# Fitting a nanobody to a cyclophilin TM1367-like domain

The surface this nanobody covers is a patch of strands rich in tryptophan and tyrosine, bordered by loops with both polar and nonpolar side chains. It belongs to a cyclophilin TM1367-like domain-containing protein from unclassified Alphaproteobacteria. All structures and binding effects described here are computed, not measured.

Target sequence: MSEKALIKTGHYNIEIDFLDTHTAKVIYSMLPIIGKVNFWGNEVYFYTDLKIKIEKEARQIVEKGEIAYWPQGDAIAIGYGPTPISINQEIRLASDCNIWATTEFDLELLNSLKEQQEIIITNEKNL

Starting nanobody: EVQLVESGGGLVQAGDSLRLSCTASGRIKDAVYVAWFRQAPGKEREFVSVISHILRSIDYADSVRGRFSISADSAKNTVYLQMNSLKPEDTAVYYCAVRIVLLDGPLDTEEDYDHWGQGTQVTVSS

Backbone model:
């Protein structure tokens, strides 16, 4: 099933497409998910109450447009450029993460957000 | 380019409290772990406490558990060590240290940490 949702933060409405993974199914069933923005280099992340185990396909190095879940910290992680542990221009997350959605939104625009800004994942248009 | 500076040390009496501060030239929250170690004269440097901002975790050496508390203030770019009920055996140079990369393990040895401050002296008289 190809599910969609929005990440709403600041004035952005970021359309995301769910992958066919266990993490994606769990996250979809738990919407809406509300958090507060944290930065770690060119990564926005926010903590959740989710408890999802690491999956076989987990990766630490991601491509821009991939939306991840970080099992070690129970957080949604969105990398869009180098982080404090990156080598060169790679997008390196803190540890292996489950990729659960993708977007075509220009994620570098997330640099305009502020620490602790509200961020919501929702399948409701006006939530 | 990470430079760490400890402050807040001094001479106090047994039973007193003291708060140490550690500041960094870069964002201290970008380090995965920030720890305090101490070294008494003639002894090896020993672990005191560690905080991980991104993992939201804290740990202490048994010798200070319940008396010391570690905390962070990201707005001030500072990690604190609050030391209560000080004893003469707490007399040492206290060092702040950081580790950039995640490590599975207790994080309680010098070799676990990448960058160190110069230290601040704490002296507790009886």
């Amino acid at each position: 099933m190809s599910e969609k949702a929005l990440i709403k933060t600041g004035h952005y409405n970021i359309e995301i497409d769910f992958l066919d993974t266990h993490t994606a199914k769990v996250i979809y069933s738990m919407l809406p998910i509300i958090g507060k923005v944290n930065f770690w280099g060119n990564e926005v992340y926010f903590y959740t109450d989710l408890k999802i185990k690491i999956e076989k396909e987990a990766r630490q190095i991601v491509e821009k447009g991939e939306i991840a879940y970080w099992p070690q910290g129970d957080a949604i992680a969105i990398g869009y450029g180098p982080t404090p542990i990156s080598i060169n221009q790679e997008i390196r997350l803190a540890s292996d993460c489950n990729i659960w959605a993708t977007t075509e939104f220009d994620l570098e625009l997330l640099n305009s957000l502020k620490e602790q800004q509200e961020i919501i994942i929702t399948n409701e248009k006006n939530l | 380019e990470v430079q760490l500076v400890e402050s807040g040390g001094g001479l106090v009496q047994a039973g007193d409290s003291l708060r140490l501060s550690c500041t960094a030239s870069g964002r201290i929250k970008d380090a995965v772990y920030v720890a305090w170690f101490r070294q008494a004269p003639g002894k090896e440097r020993e672990f005191v406490s560690v905080i991980s901002h991104i993992l939201r975790s804290i740990d202490y050496a048994d010798s200070v558990r319940g008396r010391f508390s570690i905390s962070a203030d990201s707005a001030k770019n500072t990690v604190y060590l609050q030391m209560n009920s000080l004893k003469p055996e707490d007399t040492a140079v206290y060092y702040c240290a950081v580790r950039i990369v995640l490590l599975d393990g207790p994080l309680d040895t010098e070799e676990d940490y990448d960058h160190w401050g110069q230290g601040t002296q704490v002296t507790v008289s009886s």

Residues are numbered sequentially along each chain, without an antibody numbering scheme. Each trial makes one replacement in a binding loop (CDR1, CDR2 or CDR3) of the best nanobody so far, the incumbent, and is judged against it.

## Trial 1: Tryptophan in place of Asp30

Tryptophan goes in for Asp30 of CDR1, which hydrogen-bonds through its backbone to target Trp40 and rests against both that residue and target Pro84. The replacement is predicted to be severely damaging. The model finds no reliable binding arrangement, possibly because the loop depends on aspartate's charge or shape.

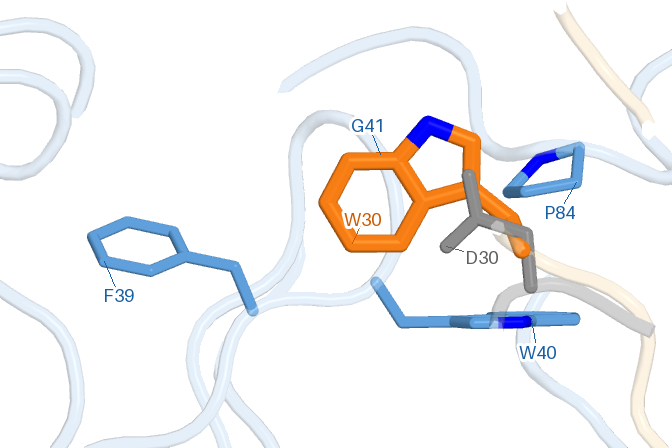
Tryptophan (orange) in place of binder Asp30 (gray), with target Phe39, Trp40, Gly41 and Pro84 in blue. Dashes in these pictures mark polar contacts in a single prediction; the description keeps to bonds found in a majority of the models.

## Trial 2: Asparagine in place of Val32

Val32, a CDR1 residue that only grazes target Trp40, becomes asparagine. This variant is a poorer predicted binder. Its placement is uncertain, but a polar amide may suit the neighbourhood of an aromatic ring less well than valine does.

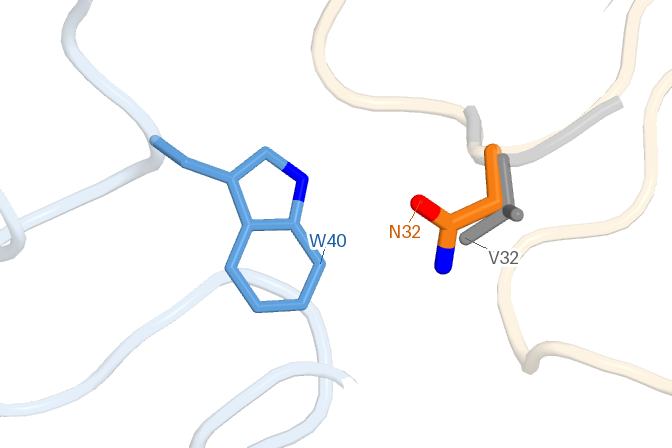
Asparagine in place of binder Val32, with target Trp40.

## Trial 3: Leucine in place of Arg56

In CDR2, leucine replaces Arg56, which lies against target Tyr47. The nanobody is predicted to bind far worse, and no new contacts can be trusted. Arginine can lay a long, positively charged side chain along an aromatic ring, and leucine may be unable to stand in for that.

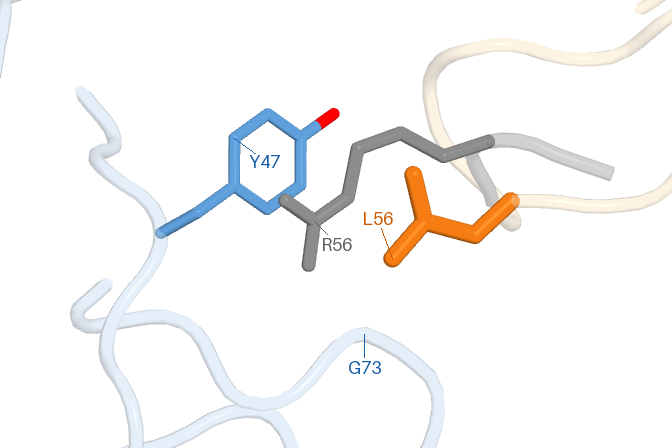
Leucine in place of binder Arg56, with target Tyr47 and Gly73.

## Trial 4: Leucine in place of Asp30

Leucine takes over from Asp30, the binder's contact with target Trp40 and Pro84. By the model, the result is much less likely to bind and has no dependable orientation. Leucine is closer to aspartate in size than tryptophan is, so bulk alone seems an incomplete explanation.

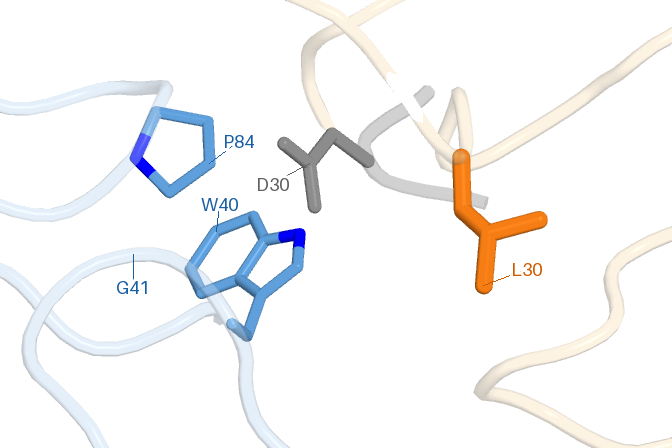
Leucine in place of binder Asp30, overlaid on the incumbent's pose, with target Trp40, Gly41 and Pro84.

## Trial 5: Tyrosine in place of Arg56

Tyrosine puts an aromatic ring where Arg56 meets target Tyr47. This is predicted to be strongly deleterious, leaving the complex unresolved. Since leucine fares similarly, arginine's charge or flexible reach probably matters more than hydrophobic surface.

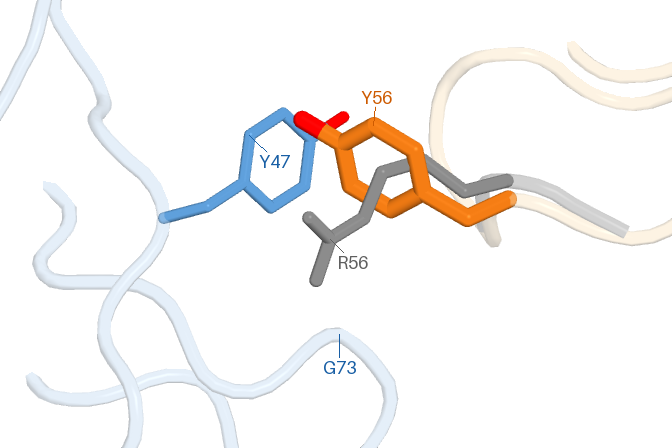
Tyrosine in place of binder Arg56, overlaid on the incumbent's pose, with target Tyr47 and Gly73.

## Trial 6: Tryptophan in place of Val32

Val32, in light contact with target Trp40, gives way to the much larger tryptophan. The variant is a far poorer predicted binder. The model cannot place it with confidence, and one plausible reason is that the indole ring needs more room than this position offers.

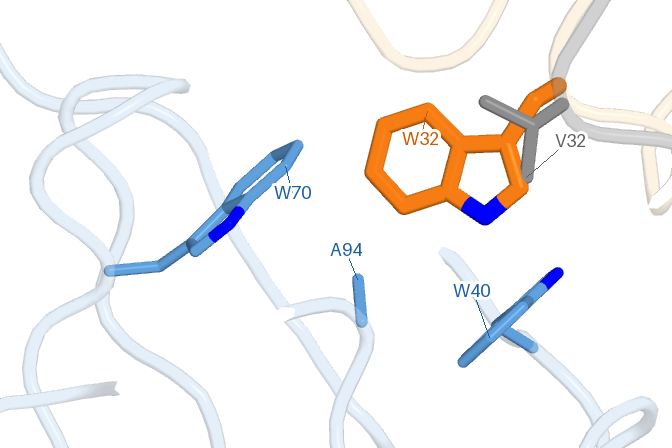
Tryptophan in place of binder Val32, with target Trp40, Trp70 and Ala94.

## Trial 7: Serine in place of Asp30

Small, polar serine replaces Asp30 beside target Trp40 and Pro84. Binding is predicted to be far worse, with no credible docked structure. Serine could in principle make the same backbone hydrogen bond, which suggests that the carboxylate itself contributes, perhaps by shaping CDR1.

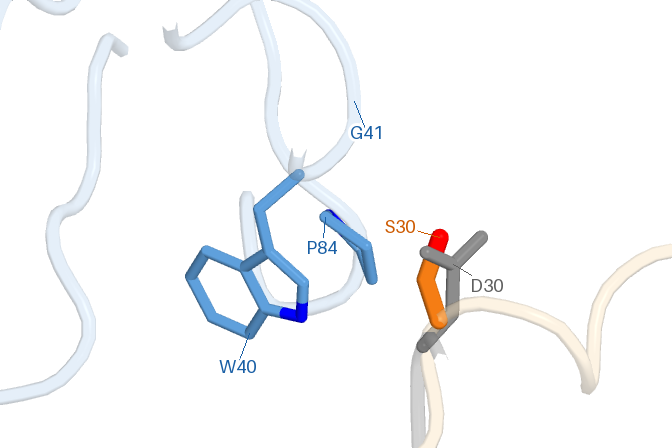
Serine in place of binder Asp30, with target Trp40, Gly41 and Pro84.

## Trial 8: Valine in place of Ile54

Ile54 in CDR2 touches target Trp70 and hydrogen-bonds through its backbone to target Tyr47; valine shortens it by one carbon. The model predicts this to be highly damaging. No clear binding mode remains, so the position may need a side chain that reaches well toward the target.

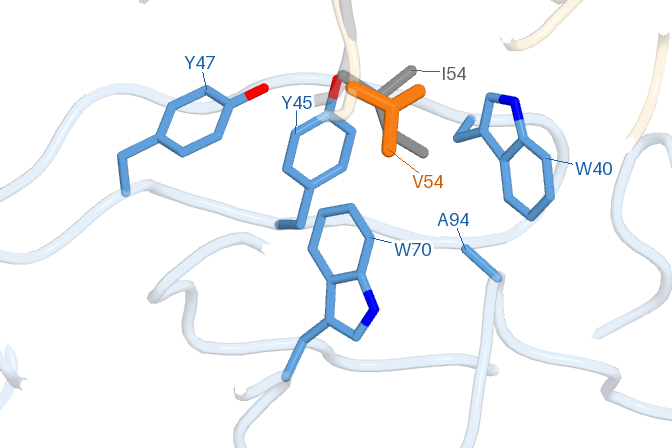
Valine in place of binder Ile54, overlaid on the incumbent's pose, with target Trp40, Tyr45, Tyr47, Trp70 and Ala94.

## Trial 9: Tryptophan in place of Arg27

Tryptophan replaces Arg27 of CDR1, which forms a salt bridge with target Glu115 and a hydrogen bond to the backbone of target Phe39. The variant is far less likely to bind, by the model. Its contacts are uncertain, but a neutral indole cannot supply the charge pairing, a likely cause.

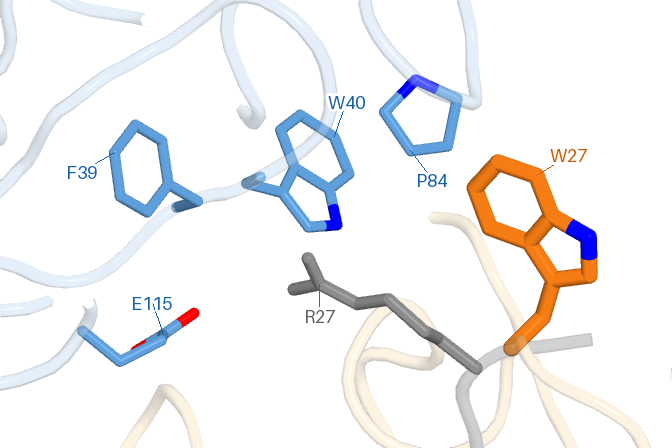
Tryptophan in place of binder Arg27, with target Phe39, Trp40, Pro84 and Glu115.

## Trial 10: Arginine in place of Leu55

Leu55 of CDR2, nestled against target Trp70 and Gln72, becomes arginine. The predicted effect is sharply deleterious, and the nanobody has no well-defined seat. This spot may prefer compact nonpolar packing to a long, charged group.

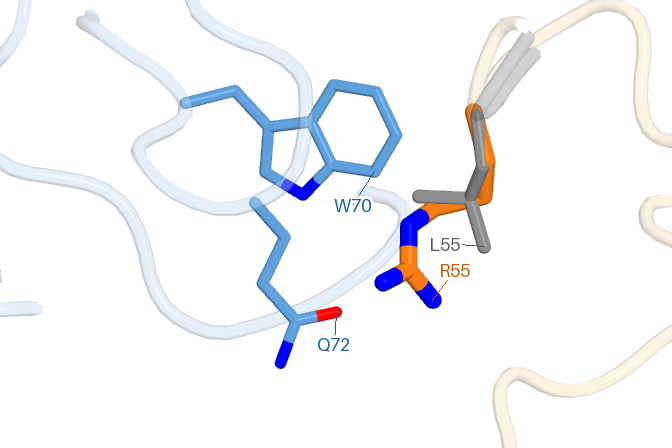
Arginine in place of binder Leu55, with target Trp70 and Gln72.

## Trial 11: Leucine in place of Ile100

In CDR3, Ile100 leans on target Ile85 and is exchanged for its isomer, leucine. The design is predicted to bind worse. Moving the branch point may alter the local fit, though without a trustworthy complex the contacts offer no explanation.

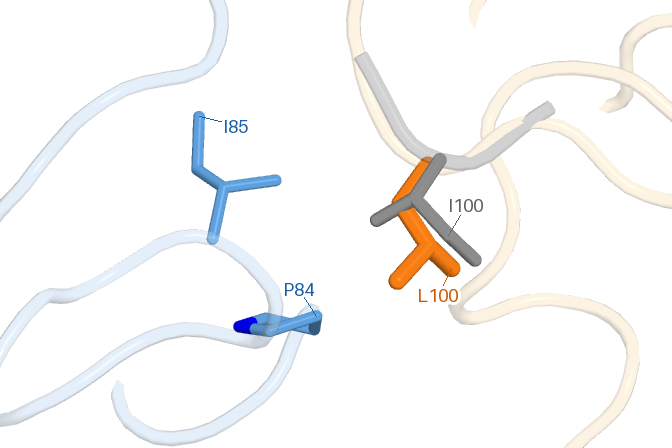
Leucine in place of binder Ile100, with target Pro84 and Ile85.

## Trial 12: Tyrosine in place of Arg27

Tyrosine stands in for Arg27, the partner of target Glu115 and the Phe39 backbone. A much poorer predicted binder results, with no settled position on the target. Tyrosine and tryptophan can both donate a hydrogen bond, so the missing feature is plausibly positive charge.

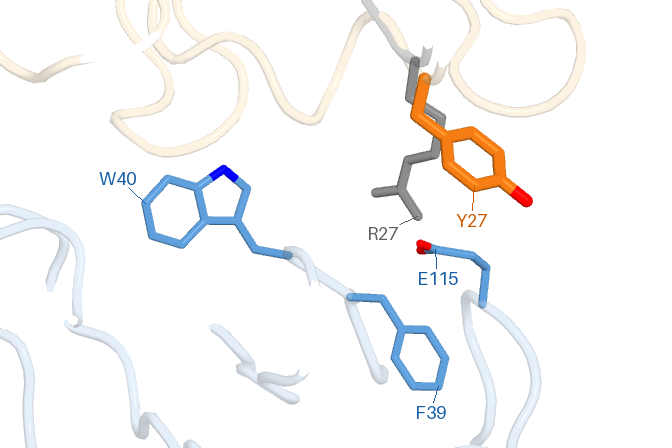
Tyrosine in place of binder Arg27, with target Phe39, Trp40 and Glu115.

## Trial 13: Arginine in place of Val32

Arginine brings length and charge to the place where Val32 brushes target Trp40. It is predicted to be very damaging, and the interface cannot be modelled reliably. Taken with asparagine and tryptophan, this suggests that the position favors something both small and nonpolar.

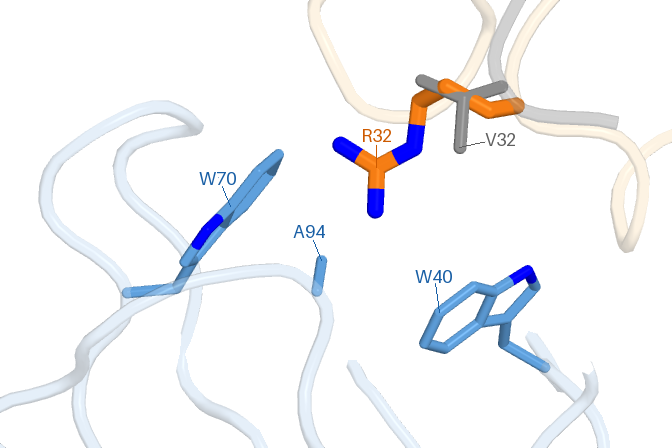
Arginine in place of binder Val32, with target Trp40, Trp70 and Ala94.

## Trial 14: Lysine in place of Ile54

With the starting design still the incumbent, lysine replaces Ile54, which contacts target Trp70 and bonds through its backbone to target Tyr47. The nanobody is predicted to bind far better and becomes the new incumbent.

Lys54 keeps both interactions, adds packing against target Trp40, Tyr45 and Ala94, and forms a salt bridge with target Glu43. Elsewhere, binder Val101 comes into contact with target Ile85. The likely explanation is that lysine's hydrocarbon stem runs between aromatic side chains while its charged tip reaches the acid. Neither isoleucine nor the shorter valine offers that combination.

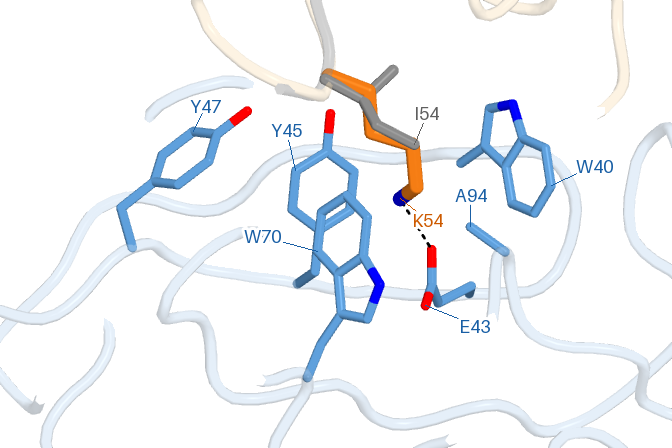
Lysine in place of binder Ile54, with target Trp40, Glu43, Tyr45, Tyr47, Trp70 and Ala94.

## Trial 15: Isoleucine in place of Leu102

Isoleucine replaces Leu102 of CDR3, which in the incumbent sits against target Ala94 and Ser95. The change is predicted to be beneficial and is carried forward with Lys54.

Ile102 keeps the contact with target Ala94 and trades Ser95 for Gln72. Binder Arg56 gains a hydrogen bond to the backbone of target Gly73, while binder Val101 parts from target Ile85. The altered branching may help CDR2 and CDR3 settle around the target loop carrying Gln72 and Gly73.

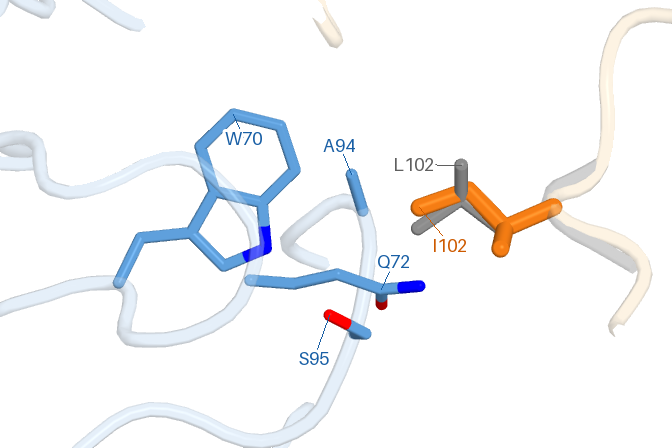
Isoleucine in place of binder Leu102, with target Trp70, Gln72, Ala94 and Ser95.

## Trial 16: Tryptophan in place of Asp30

Tryptophan is now tested in the updated incumbent, where Asp30 touches target Pro84 and retains its backbone bond to target Trp40. By the model, the variant is less likely to bind, so aspartate stays.

Trp30 preserves the backbone bond, packs against target Trp40, Gly41 and Pro84, and hydrogen-bonds to the backbone of target Phe39. However, binder Arg27 loses its own bond to that backbone and its salt bridge with target Glu115. The ring appears to gain its contacts at the expense of a more valuable neighbour.

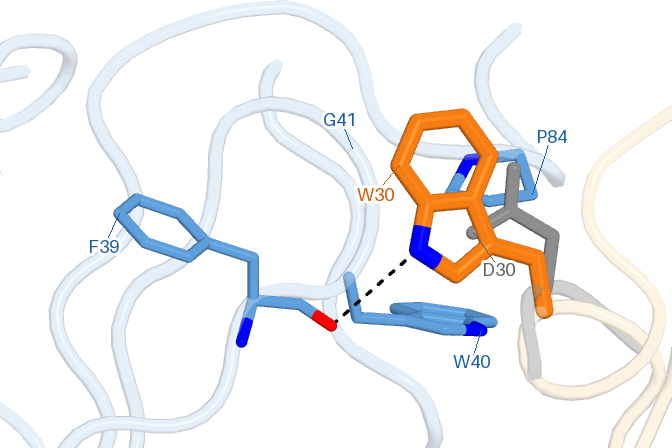
Tryptophan in place of binder Asp30, with target Phe39, Trp40, Gly41 and Pro84.

## Trial 17: Tyrosine in place of Ile100

Ile100, still resting on target Ile85, becomes tyrosine. This replacement is predicted to be advantageous and joins the incumbent. Tyr100 only skims target Trp40, Pro84 and Ile85, so direct contacts do not explain the gain. Leucine is tested in the starting design and tyrosine alongside Lys54 and Ile102, which limits any comparison between them.

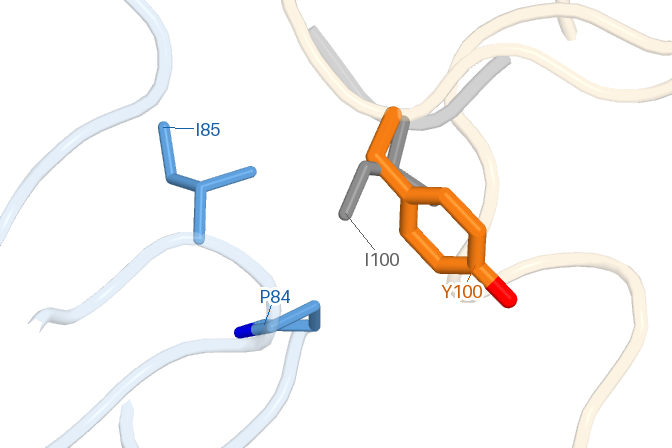
Tyrosine in place of binder Ile100, with target Pro84 and Ile85.

## Trial 18: Asparagine in place of Asp104

Asparagine removes the charge of Asp104, a CDR3 residue just within reach of target Gln72. The effect is predicted to be neutral, and the incumbent keeps aspartate. Asn104 does hydrogen-bond to target Gln72, but such a bond may do little more than replace bonds to water.

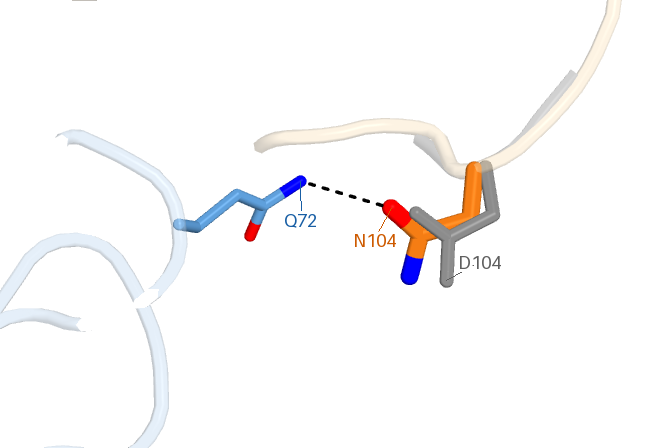
Asparagine in place of binder Asp104, with target Gln72.

## The resulting design and what the target wants

The best design overall comes from trial 17 and combines Lys54, Tyr100 and Ile102. It is a far better predicted binder than the starting nanobody, and its interface is modelled with confidence.

Final nanobody: EVQLVESGGGLVQAGDSLRLSCTASGRIKDAVYVAWFRQAPGKEREFVSVISHKLRSIDYADSVRGRFSISADSAKNTVYLQMNSLKPEDTAVYYCAVRYVILDGPLDTEEDYDHWGQGTQVTVSS

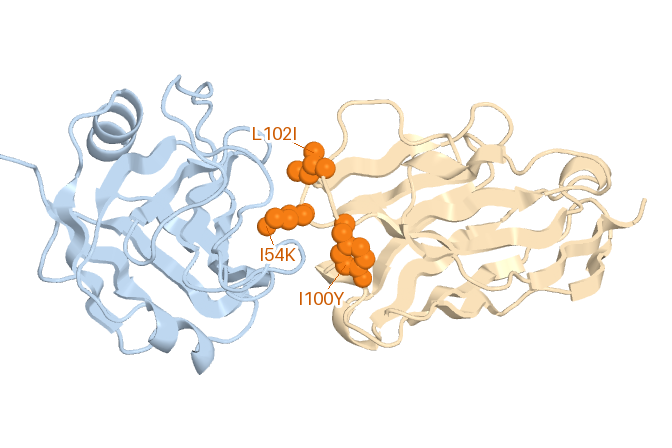
The whole final complex, with the target pale blue, the binder pale orange and the side chains that differ from the start as orange spheres.

Above all, the predictions favor lysine at binder position 54, long enough to pack among target Trp40, Tyr45 and Trp70 and pair with Glu43. Around it, the backbones of binder His53 and Lys54 bond to target Tyr47, nonpolar Leu55 covers target Trp70 and Gln72, and Arg56 spans target Tyr47 and Gly73.

In CDR1, the predictions favor positive charge facing target Glu115, supplied by Arg27 and Lys29, along with aspartate at 30 and a small nonpolar residue at 32, where valine ends up against target Trp40. In CDR3, they favor isoleucine at 102 against target Gln72 and Ala94 and, for less clear reasons, tyrosine at 100.

The modelled results argue against aromatics at binder position 27, replacing Asp30, bulk or polarity at 32, shortening 54, arginine at 55, and removing the charge at 56, although most of that evidence comes from the starting design. Extra contacts alone do not ensure better predicted binding, especially when they cost an existing salt bridge.